# A minibinder for the strand face of an arginine repressor

The surface in question is a face of beta strands, bordered by loops and a helix, on an arginine repressor from Planctomycetota. The strands display mostly nonpolar side chains, with charged ones around the edges. The structures we discuss are computer models of target and binder together, and every binding outcome is a prediction drawn from them, not a measurement.

The target sequence: MPGKTRRHSRIRELIASRRVHSQEELGALLASEGLHATQGTLSRDLRELGVLKGPEGYSLPGQTPVREQAPRELERAIRERLVSARQAGNLVILRTAPGHASALAVEVDRAQPEGAVGTVAGDDTVFVAAPSPAKAARLTRLLLSLSASN

The starting binder, a helical protein of 69 residues: GLFREFERAARGMASGRFRSVRPEALLAVLESIRELIESPEASEAQRRFYRRLFRRLERRAERELRRQQ

The predicted pose of the binder on its target:
Amino acid sequence: MPGKTRRHSRIRELIASRRVHSQEELGALLASEGLHATQGTLSRDLRELGVLKGPEGYSLPGQTPVREQAPRELERAIRERLVSARQAGNLVILRTAPGHASALAVEVDRAQPEGAVGTVAGDDTVFVAAPSPAKAARLTRLLLSLSASN
Amino acid sequence: GLFREFERAARGMASGRFRSVRPEALLAVLESIRELIESPEASEAQRRFYRRLFRRLERRAERELRRQQ
């Protein structure tokens, strides 16, 4: 079938670079690039590619996707450096030991967690901007959950 | 509560050197502080403090934008 090789290559790239949780979502992403396929076709494609489905969405066997590396580095940074996290309106306020704030802020920026617009770091304090108080609240809970995970 | 925790954190920001800030992130933080200034829950003393913090971060934003020229 014309375009199958191109479609398979694109499927691999999409599931490696972002969180995809369903065939319908995958189909929409492909369609936005002009690669239209039925749900039946996508089901066969995923089987042929050996794609696995887990709690975090689709993945390829034996690969650590780029999107997973950044969250792990953020989790490590949180465990090593975070003293406290609190919400203030649209801000999430992170406290660290003196001199640690910049390193933590870099990892938040790299991970781009849901709701983070960006960060400002002082010496022992990071402000994380969110687009709304609801988003800031969710982000605060997310970052605190990373400090408690293991 | 919340305003005391924010004041402690913001004092740390105001007394230290700022690091690794992108201009768009700094503008987003400035907008959030502006909303705190306008909040009906803030006391006048808190508003004065927030305005001082806003000015310090605003100067930093101007410096970062000039570095992009």
């Amino acid at each position: 079938m014309p375009g199958k090789t191109r479609r398979h290559s694109r499927i691999r790239e999409l599931i490696a670079s972002r969180r995809v949780h369903s065939q319908e979502e995958l189909g929409a992403l492909l369609a936005s690039e002009g690669l239209h396929a039925t749900q039946g076709t996508l089901s066969r494609d995923l089987r042929e590619l050996g794609v696995l489905k887990g709690p975090e969405g689709y993945s390829l066997p034996g690969q650590t996707p780029v999107r997973e590396q950044a969250p792990r580095e953020l989790e490590r940074a949180i465990r090593e450096r975070l003293v406290s996290a609190r919400q203030a309106g649209n801000l999430v306020i992170l406290r660290t030991a003196p001199g640690h704030a910049s390193a933590l802020a870099v990892e938040v920026d790299r991970a781009q967690p849901e709701g983070a617009v960006g960060t400002v770091a002082g010496d022992d304090t990071v402000f994380v901007a969110a687009p709304s108080p609801a988003k800031a609240a969710r982000l605060t809970r997310l970052l605190l959950s990373l400090s408690a995970s293991n | 509560g919340l305003f005391r925790e924010f004041e402690r954190a913001a004092r740390g920001m105001a007394s230290g050197r700022f690091r690794s800030v992108r201009p768009e992130a700094l503008l987003a933080v400035l907008e959030s502080i502006r909303e705190l200034i306008e909040s009906p829950e803030a006391s006048e003393a808190q508003r004065r403090f927030y305005r001082r913090l806003f000015r310090r971060l605003e100067r930093r934003a101007e410096r970062e934008l000039r570095r992009q020229q």

Each design is compared with the template, meaning the best binder so far. Edits always belong to the binder, and residues numbered above 69 to the target. We begin with a template that has no reliable modeled position on the target.

## The first two helices and their connecting loop

R8E/R17L/I33R/E35K is predicted to impair binding. These edits reverse a charge in each of the first two helices, remove one from the loop and add one at position 33. Neither version settles on the target, so contacts offer no explanation, and we keep the starting sequence.

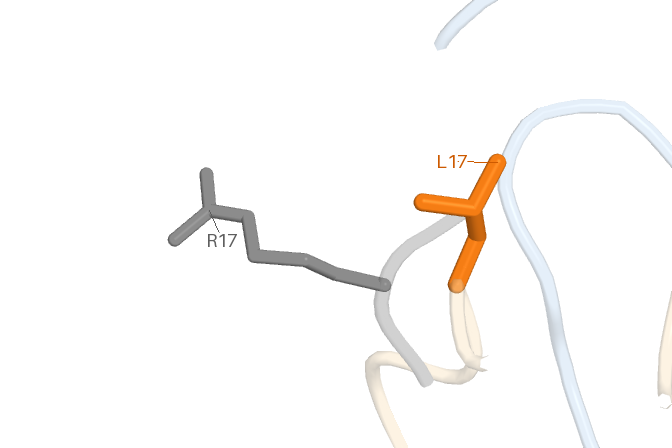
R17L, with no target residue near enough to draw; close-ups show old side chains in gray, new ones in orange and target residues in blue. Only one of the repeated predictions is pictured each time, with dashes for its possible hydrogen bonds; the description keeps to bonds found in a majority of the models.

S15R/A28L ranks better, and a well-defined complex appears. In the first helix, binder Arg15 forms a salt bridge with target Asp124 and a backbone hydrogen bond with Asp123, although it also lies near the like-charged Arg95. In the second helix, Leu28 rests against target Val117 and Ala129. A charge pair and a larger nonpolar side chain plausibly anchor the binder at separate points, though we cannot divide the credit. This becomes the template.

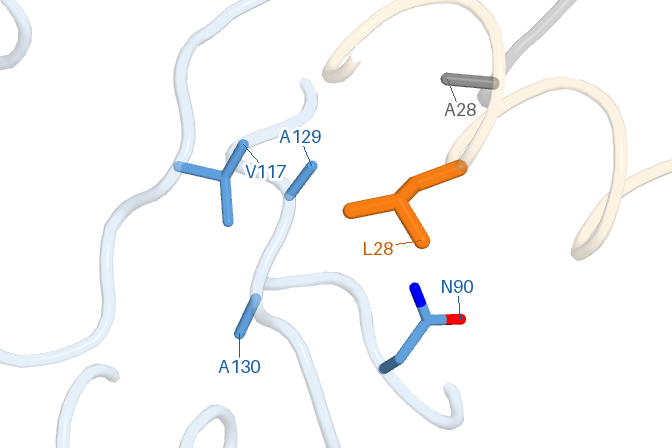
A28L beside target Asn90, Val117, Ala129 and Ala130.

With E5Q/G16A, the design ranks worse and its placement becomes uncertain again. Binder Glu5 has a salt bridge to target Arg86 that neutral glutamine cannot reproduce. Gly16 only grazes target Asp123, but alanine may restrict the backbone where the loop begins. Either edit could be responsible, and neither is kept.

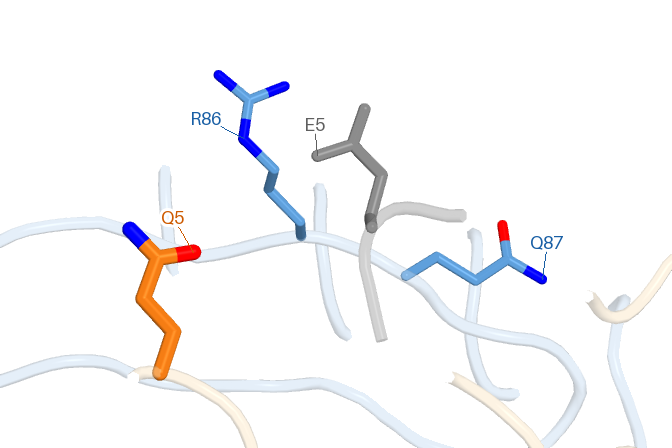
E5Q near target Arg86 and Gln87, with the variant laid onto the earlier design's pose.

## Along the loop

F18Y/V21L is predicted to impair binding. In the template, loop residue Phe18 brushes target Val120 and Ala121, while Val21 leans on Asp109. The edits add a hydroxyl to one and bulk to the other, but the variant has no dependable placement in which to examine their effects. The template stands.

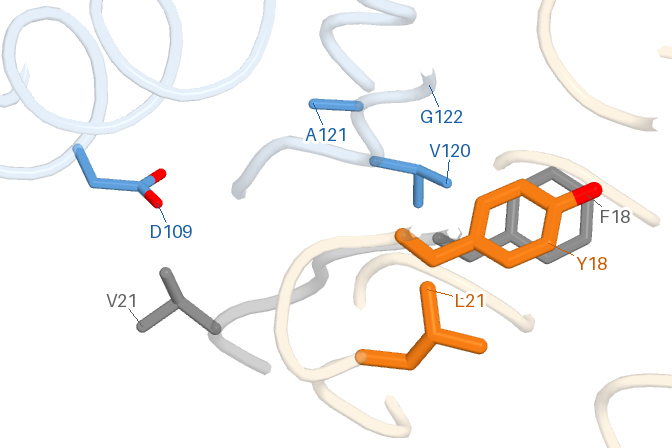
F18Y/V21L with target Asp109, Val120, Ala121 and Gly122.

S20L/V21N also ranks worse. Small, polar Ser20, which lightly touches target Thr119 and Val120, becomes large and nonpolar, while the valine beside target Asp109 becomes polar. Again the model cannot place the binder with confidence. Both of these rejected loop designs alter Val21, but each includes another edit, so we cannot conclude that valine is needed.

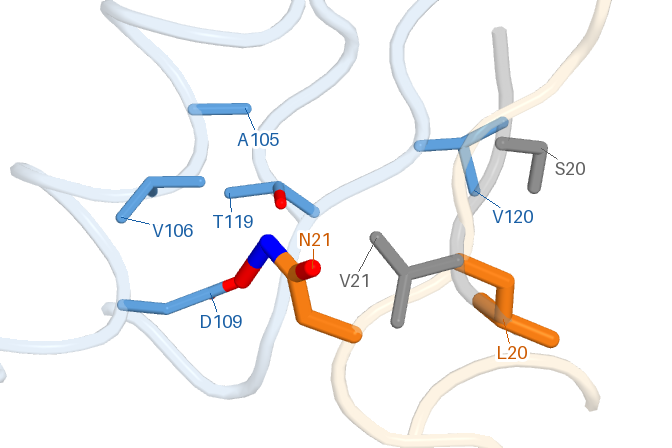
S20L/V21N among target Ala105, Val106, Asp109, Thr119 and Val120.

F18L leaves predicted binding about the same. Leucine skims target Val120 and Ala121 much as phenylalanine does, and also grazes Gly122. Such a glancing contact apparently has no need of an aromatic ring. With nothing gained, the template keeps Phe18.

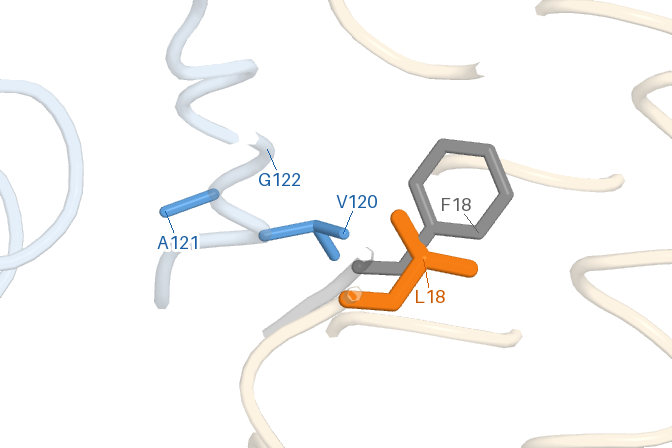
F18L next to target Val120, Ala121 and Gly122.

## The second helix against the strands

S32A is predicted to improve binding. Binder Ser32 hydrogen-bonds to target Asn90 and sits against Leu91; alanine gives up the bond and keeps the packing. Why might that help? Alanine favors a helix more than serine does and is a better neighbor for leucine, while a surface hydrogen bond must compete with water. Ala32 joins the template.

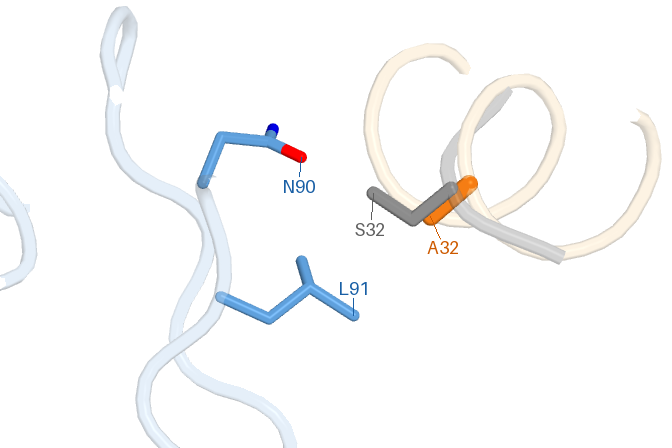
S32A beside target Asn90 and Leu91.

For L28F, the ranking is worse. The binder's new ring retains leucine's contacts with target Val117 and Ala129 and reaches Pro131 too. Elsewhere, however, the salt bridges from binder Glu5 to target Arg86 and from binder Arg19 to target Asp109 disappear. The bulkier side chain seems to shift the binder, buying a local contact at the expense of distant ones. Leu28 stays.

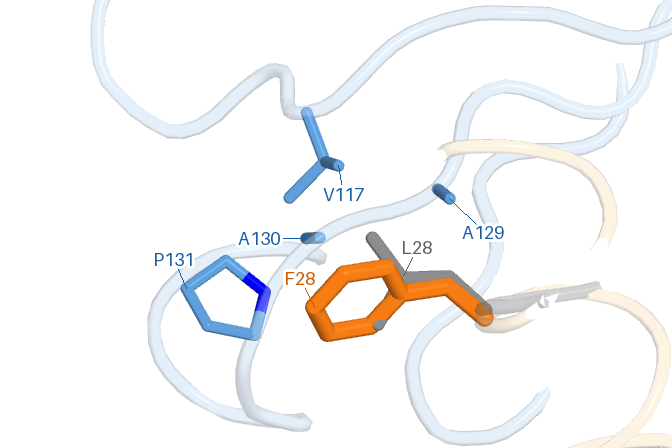
L28F with target Val117, Ala129, Ala130 and Pro131, the old binder laid onto the new pose.

L36F is predicted to improve binding. Farther along the same helix, Leu36 makes no consistent contact with the target, whereas phenylalanine just reaches Ala88. The same substitution thus fares differently at positions 28 and 36, perhaps because here there is a gap to fill. The new contact is light and may not be the whole explanation. We carry Phe36 forward.

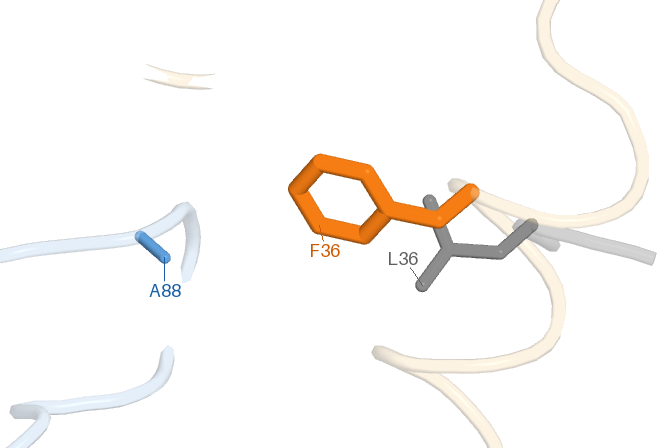
L36F near target Ala88.

## Both helices on the strand face

L2I/V29T ranks better and becomes the template. Binder Ile2 keeps leucine's contact with target Ala88 and adds Arg86. Thr29, similar in shape to valine but bearing a hydroxyl, keeps target Phe127 and adds Leu91. Meanwhile binder Ala25 loses its packing on target Val117, and binder Arg8 moves away from target Arg95. Closer fit and less charge repulsion could both contribute, but the edits are not tested separately.

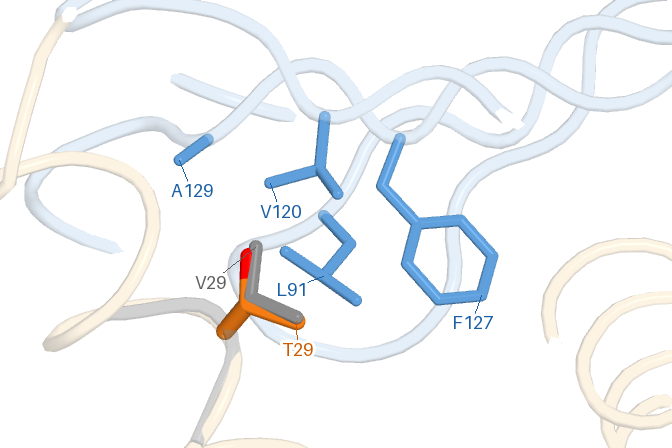
V29T with target Leu91, Val120, Phe127 and Ala129.

F6I ranks far worse. In the first helix, Phe6 lightly spans target Ala88, Leu91, Ile93 and Phe127, whereas isoleucine packs on Ile93 alone. Binder Ala9 loses its own contact with Ile93, Met13 loses target Val126, and Arg8 returns to the vicinity of target Arg95. In this template, the smaller, branched side chain appears to reseat the helix unfavorably, so Phe6 is retained.

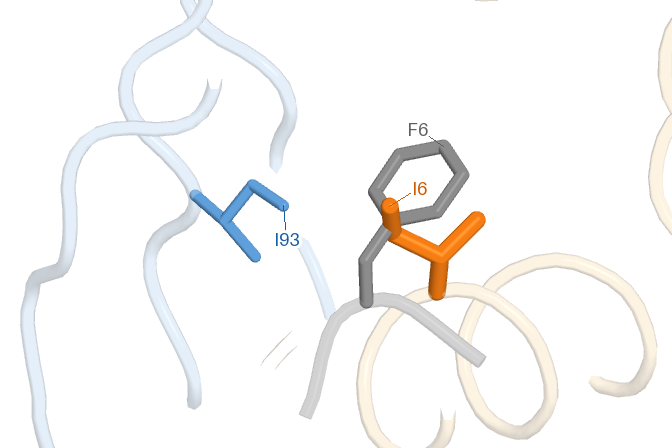
F6I beside target Ile93, with the old binder laid onto the new pose.

G1E/E24H/L28F/T29I is predicted to impair binding severely. Binder Glu1 loses glycine's faint contact with target Arg86, while His24 grazes Val117 just as glutamate does. Phe28 trades target Ala129 for Pro131, and Ile29 gives up Leu91, keeps Phe127 and gains Val120 and Ala129. Binder Leu57 now reaches target Val120, but Ile2 leaves Arg86 and the bridge from Arg19 to target Asp109 breaks. That bridge also breaks with L28F alone, which makes the ring a suspect without clearing the other edits. We discard the set.

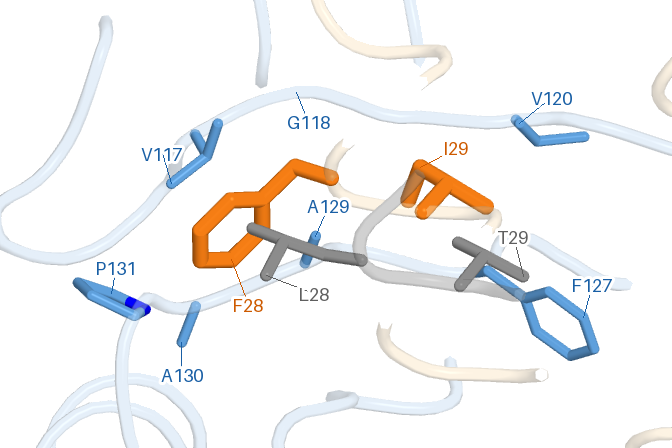
L28F/T29I over target Val117, Val120, Phe127, Ala129 and Pro131.

G1S/F6I/A14L/F18I ranks better. Binder Ser1 brushes target Arg86 as glycine does, position 14 stays clear of the target, and Ile18 lightly touches Val120 and Ala121 where phenylalanine packs on Val120. This time Ile6 sits on target Ala88 instead of Ile93. Binder Met13 again loses target Val126, but Phe36 gains Leu91 and Leu53, in the third helix, gains Phe127. So an edit that ranks far worse alone can belong to a better combination, perhaps because its companions let the helices settle differently. All four edits enter the template.

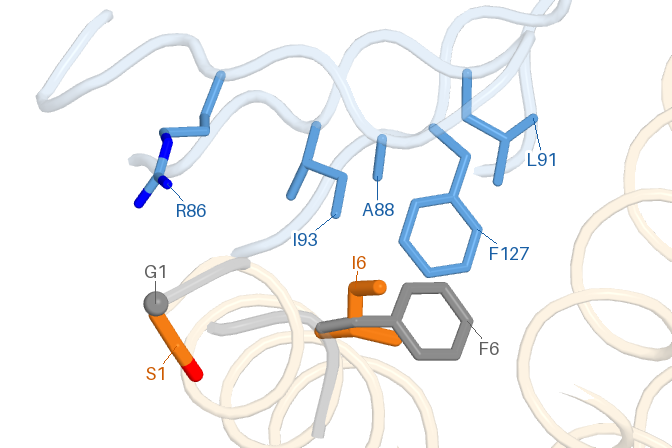
G1S/F6I with target Arg86, Ala88, Leu91, Ile93 and Phe127.

## The middle of the site and its borders

M13I/R19E is predicted to impair binding sharply. Binder Met13 lies across target Val120, Ala121, Thr125 and Phe127, and the shorter isoleucine misses Val120. Binder Arg19 packs on Ser102 and Val106 of the target's helix and pairs with Asp109; glutamate keeps only the backbone hydrogen bond to Ala121. Binder Ser20 also slips off Val120, and a new backbone bond from Gly12 to target Asp123 does not make up the loss. Reversing the charge near an aspartate is a likely cost, though poorer packing may matter too. The template is unchanged.

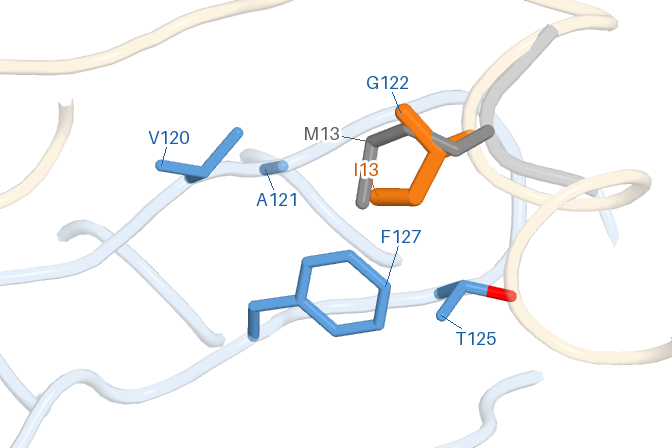
M13I among target Val120, Ala121, Gly122, Thr125 and Phe127.

I2S/L28S ranks far worse as well and is rejected. Binder Ile2 covers target Arg86 and Ala88, and Leu28 covers Val117 and Ala129. With small, polar serines at both positions, the binder no longer has a trustworthy placement, suggesting that at least one of these nonpolar contacts helps hold it there.

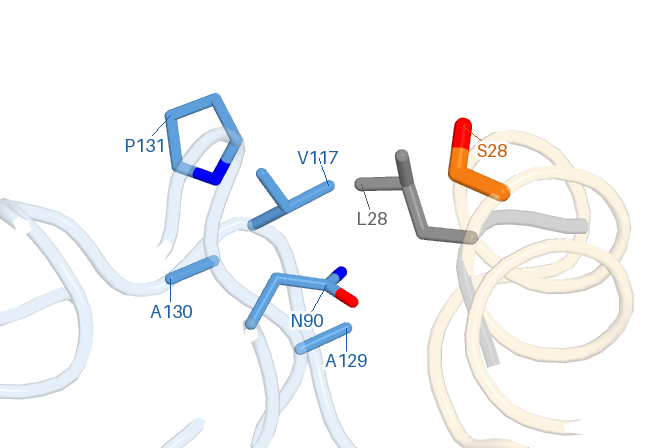
L28S near target Asn90, Val117, Ala129, Ala130 and Pro131, with the variant laid onto the earlier design's pose.

S1Y/L28I is predicted to impair binding. Binder Tyr1 loses serine's light touch on target Arg86, while Ile28 keeps Val117 and Ala129 and adds Ala130. The contacts do little to explain this result. Isoleucine branches next to the backbone and may suit this helix less well than leucine, but tyrosine could also be responsible. We keep Ser1 and Leu28.

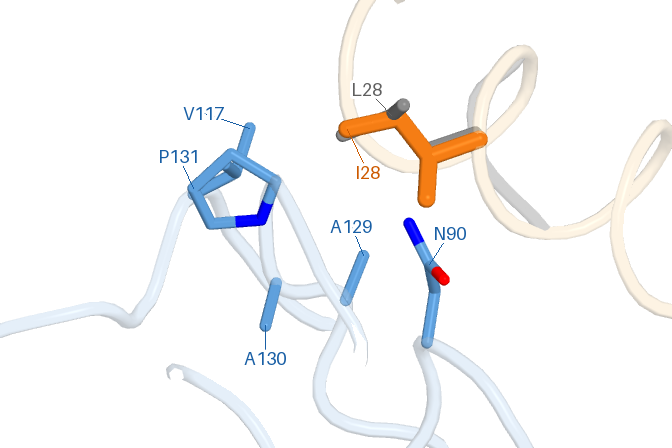
L28I with target Asn90, Val117, Ala129, Ala130 and Pro131.

V21E/R22S is predicted to improve binding, and both edits are kept. Binder Val21 by now only grazes target Asp109, and Glu21 has no lasting target contact. Arg22 hydrogen-bonds to the backbone of target Asp109 and Val117, whereas Ser22 merely brushes Val117 and Gly118. Binder Arg19 also loses its packing on Ser102 and Val106. These losses do not account for a gain; possibly the new residues suit the binder's own turn into its second helix.

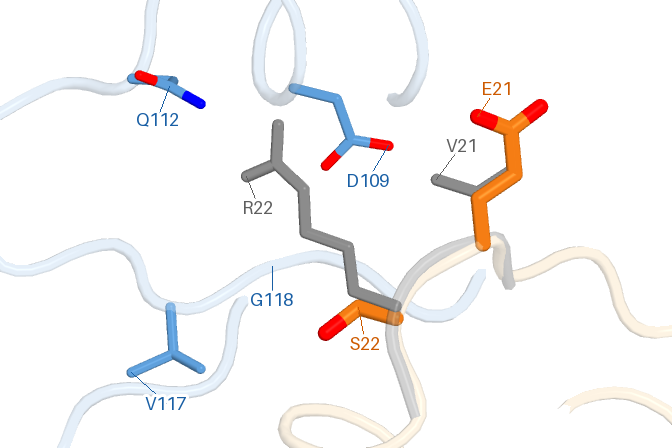
V21E/R22S near target Asp109, Gln112, Val117 and Gly118.

## The whole interface

That design is the best overall. It ranks far better than the start and has a confidently modeled interface, carrying G1S/L2I/F6I/A14L/S15R/F18I/V21E/R22S/A28L/V29T/S32A/L36F.

Its sequence: SIFREIERAARGMLRGRIRSESPEALLLTLEAIREFIESPEASEAQRRFYRRLFRRLERRAERELRRQQ

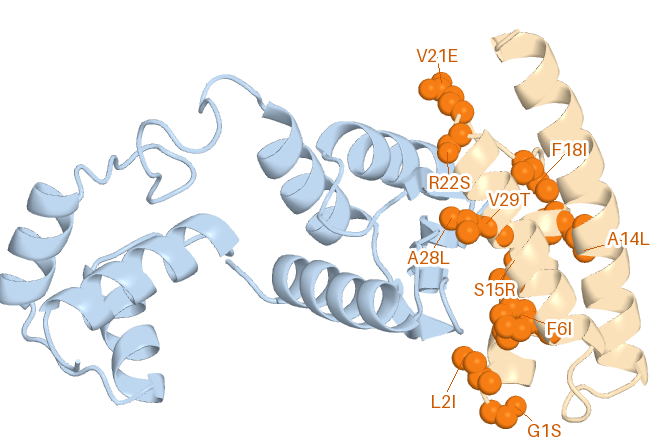
The final complex, with the target in pale blue, the binder in pale orange and side chains that differ from the start as orange spheres.

What does this target want? The predictions favor a well-fitted, largely nonpolar cover for its strands. From the binder's first helix, Ile2 and Ile6 meet target Ala88, Ala9 meets Ile93 and Phe127, and the long, flexible Met13 spans Val120, Ala121, Thr125 and Phe127. From the second, Leu26 rests on target Val120, Leu28 on Val117 and Ala129, compact Thr29 and Ala32 on Leu91, and aromatic Phe36 on Ala88. Binder Leu53 adds to the cover over Phe127.

At the edges, the models favor positive side chains facing the target's aspartates: binder Arg15 with Asp124 and Arg19 with Asp109, even though Arg8 and Arg15 remain close to target Arg95. The binder's loop also fastens to the target backbone, through Arg19 at Ala121 and Ser20 at Thr119.

The predictions argue against phenylalanine at binder position 28, against serines at 2 and 28 together, and against combining a shorter residue at 13 with a negative one at 19. They support isoleucine at 6 only alongside its companion edits. Above all, they favor side chains that let the whole binder sit well, even at the price of a local contact or hydrogen bond.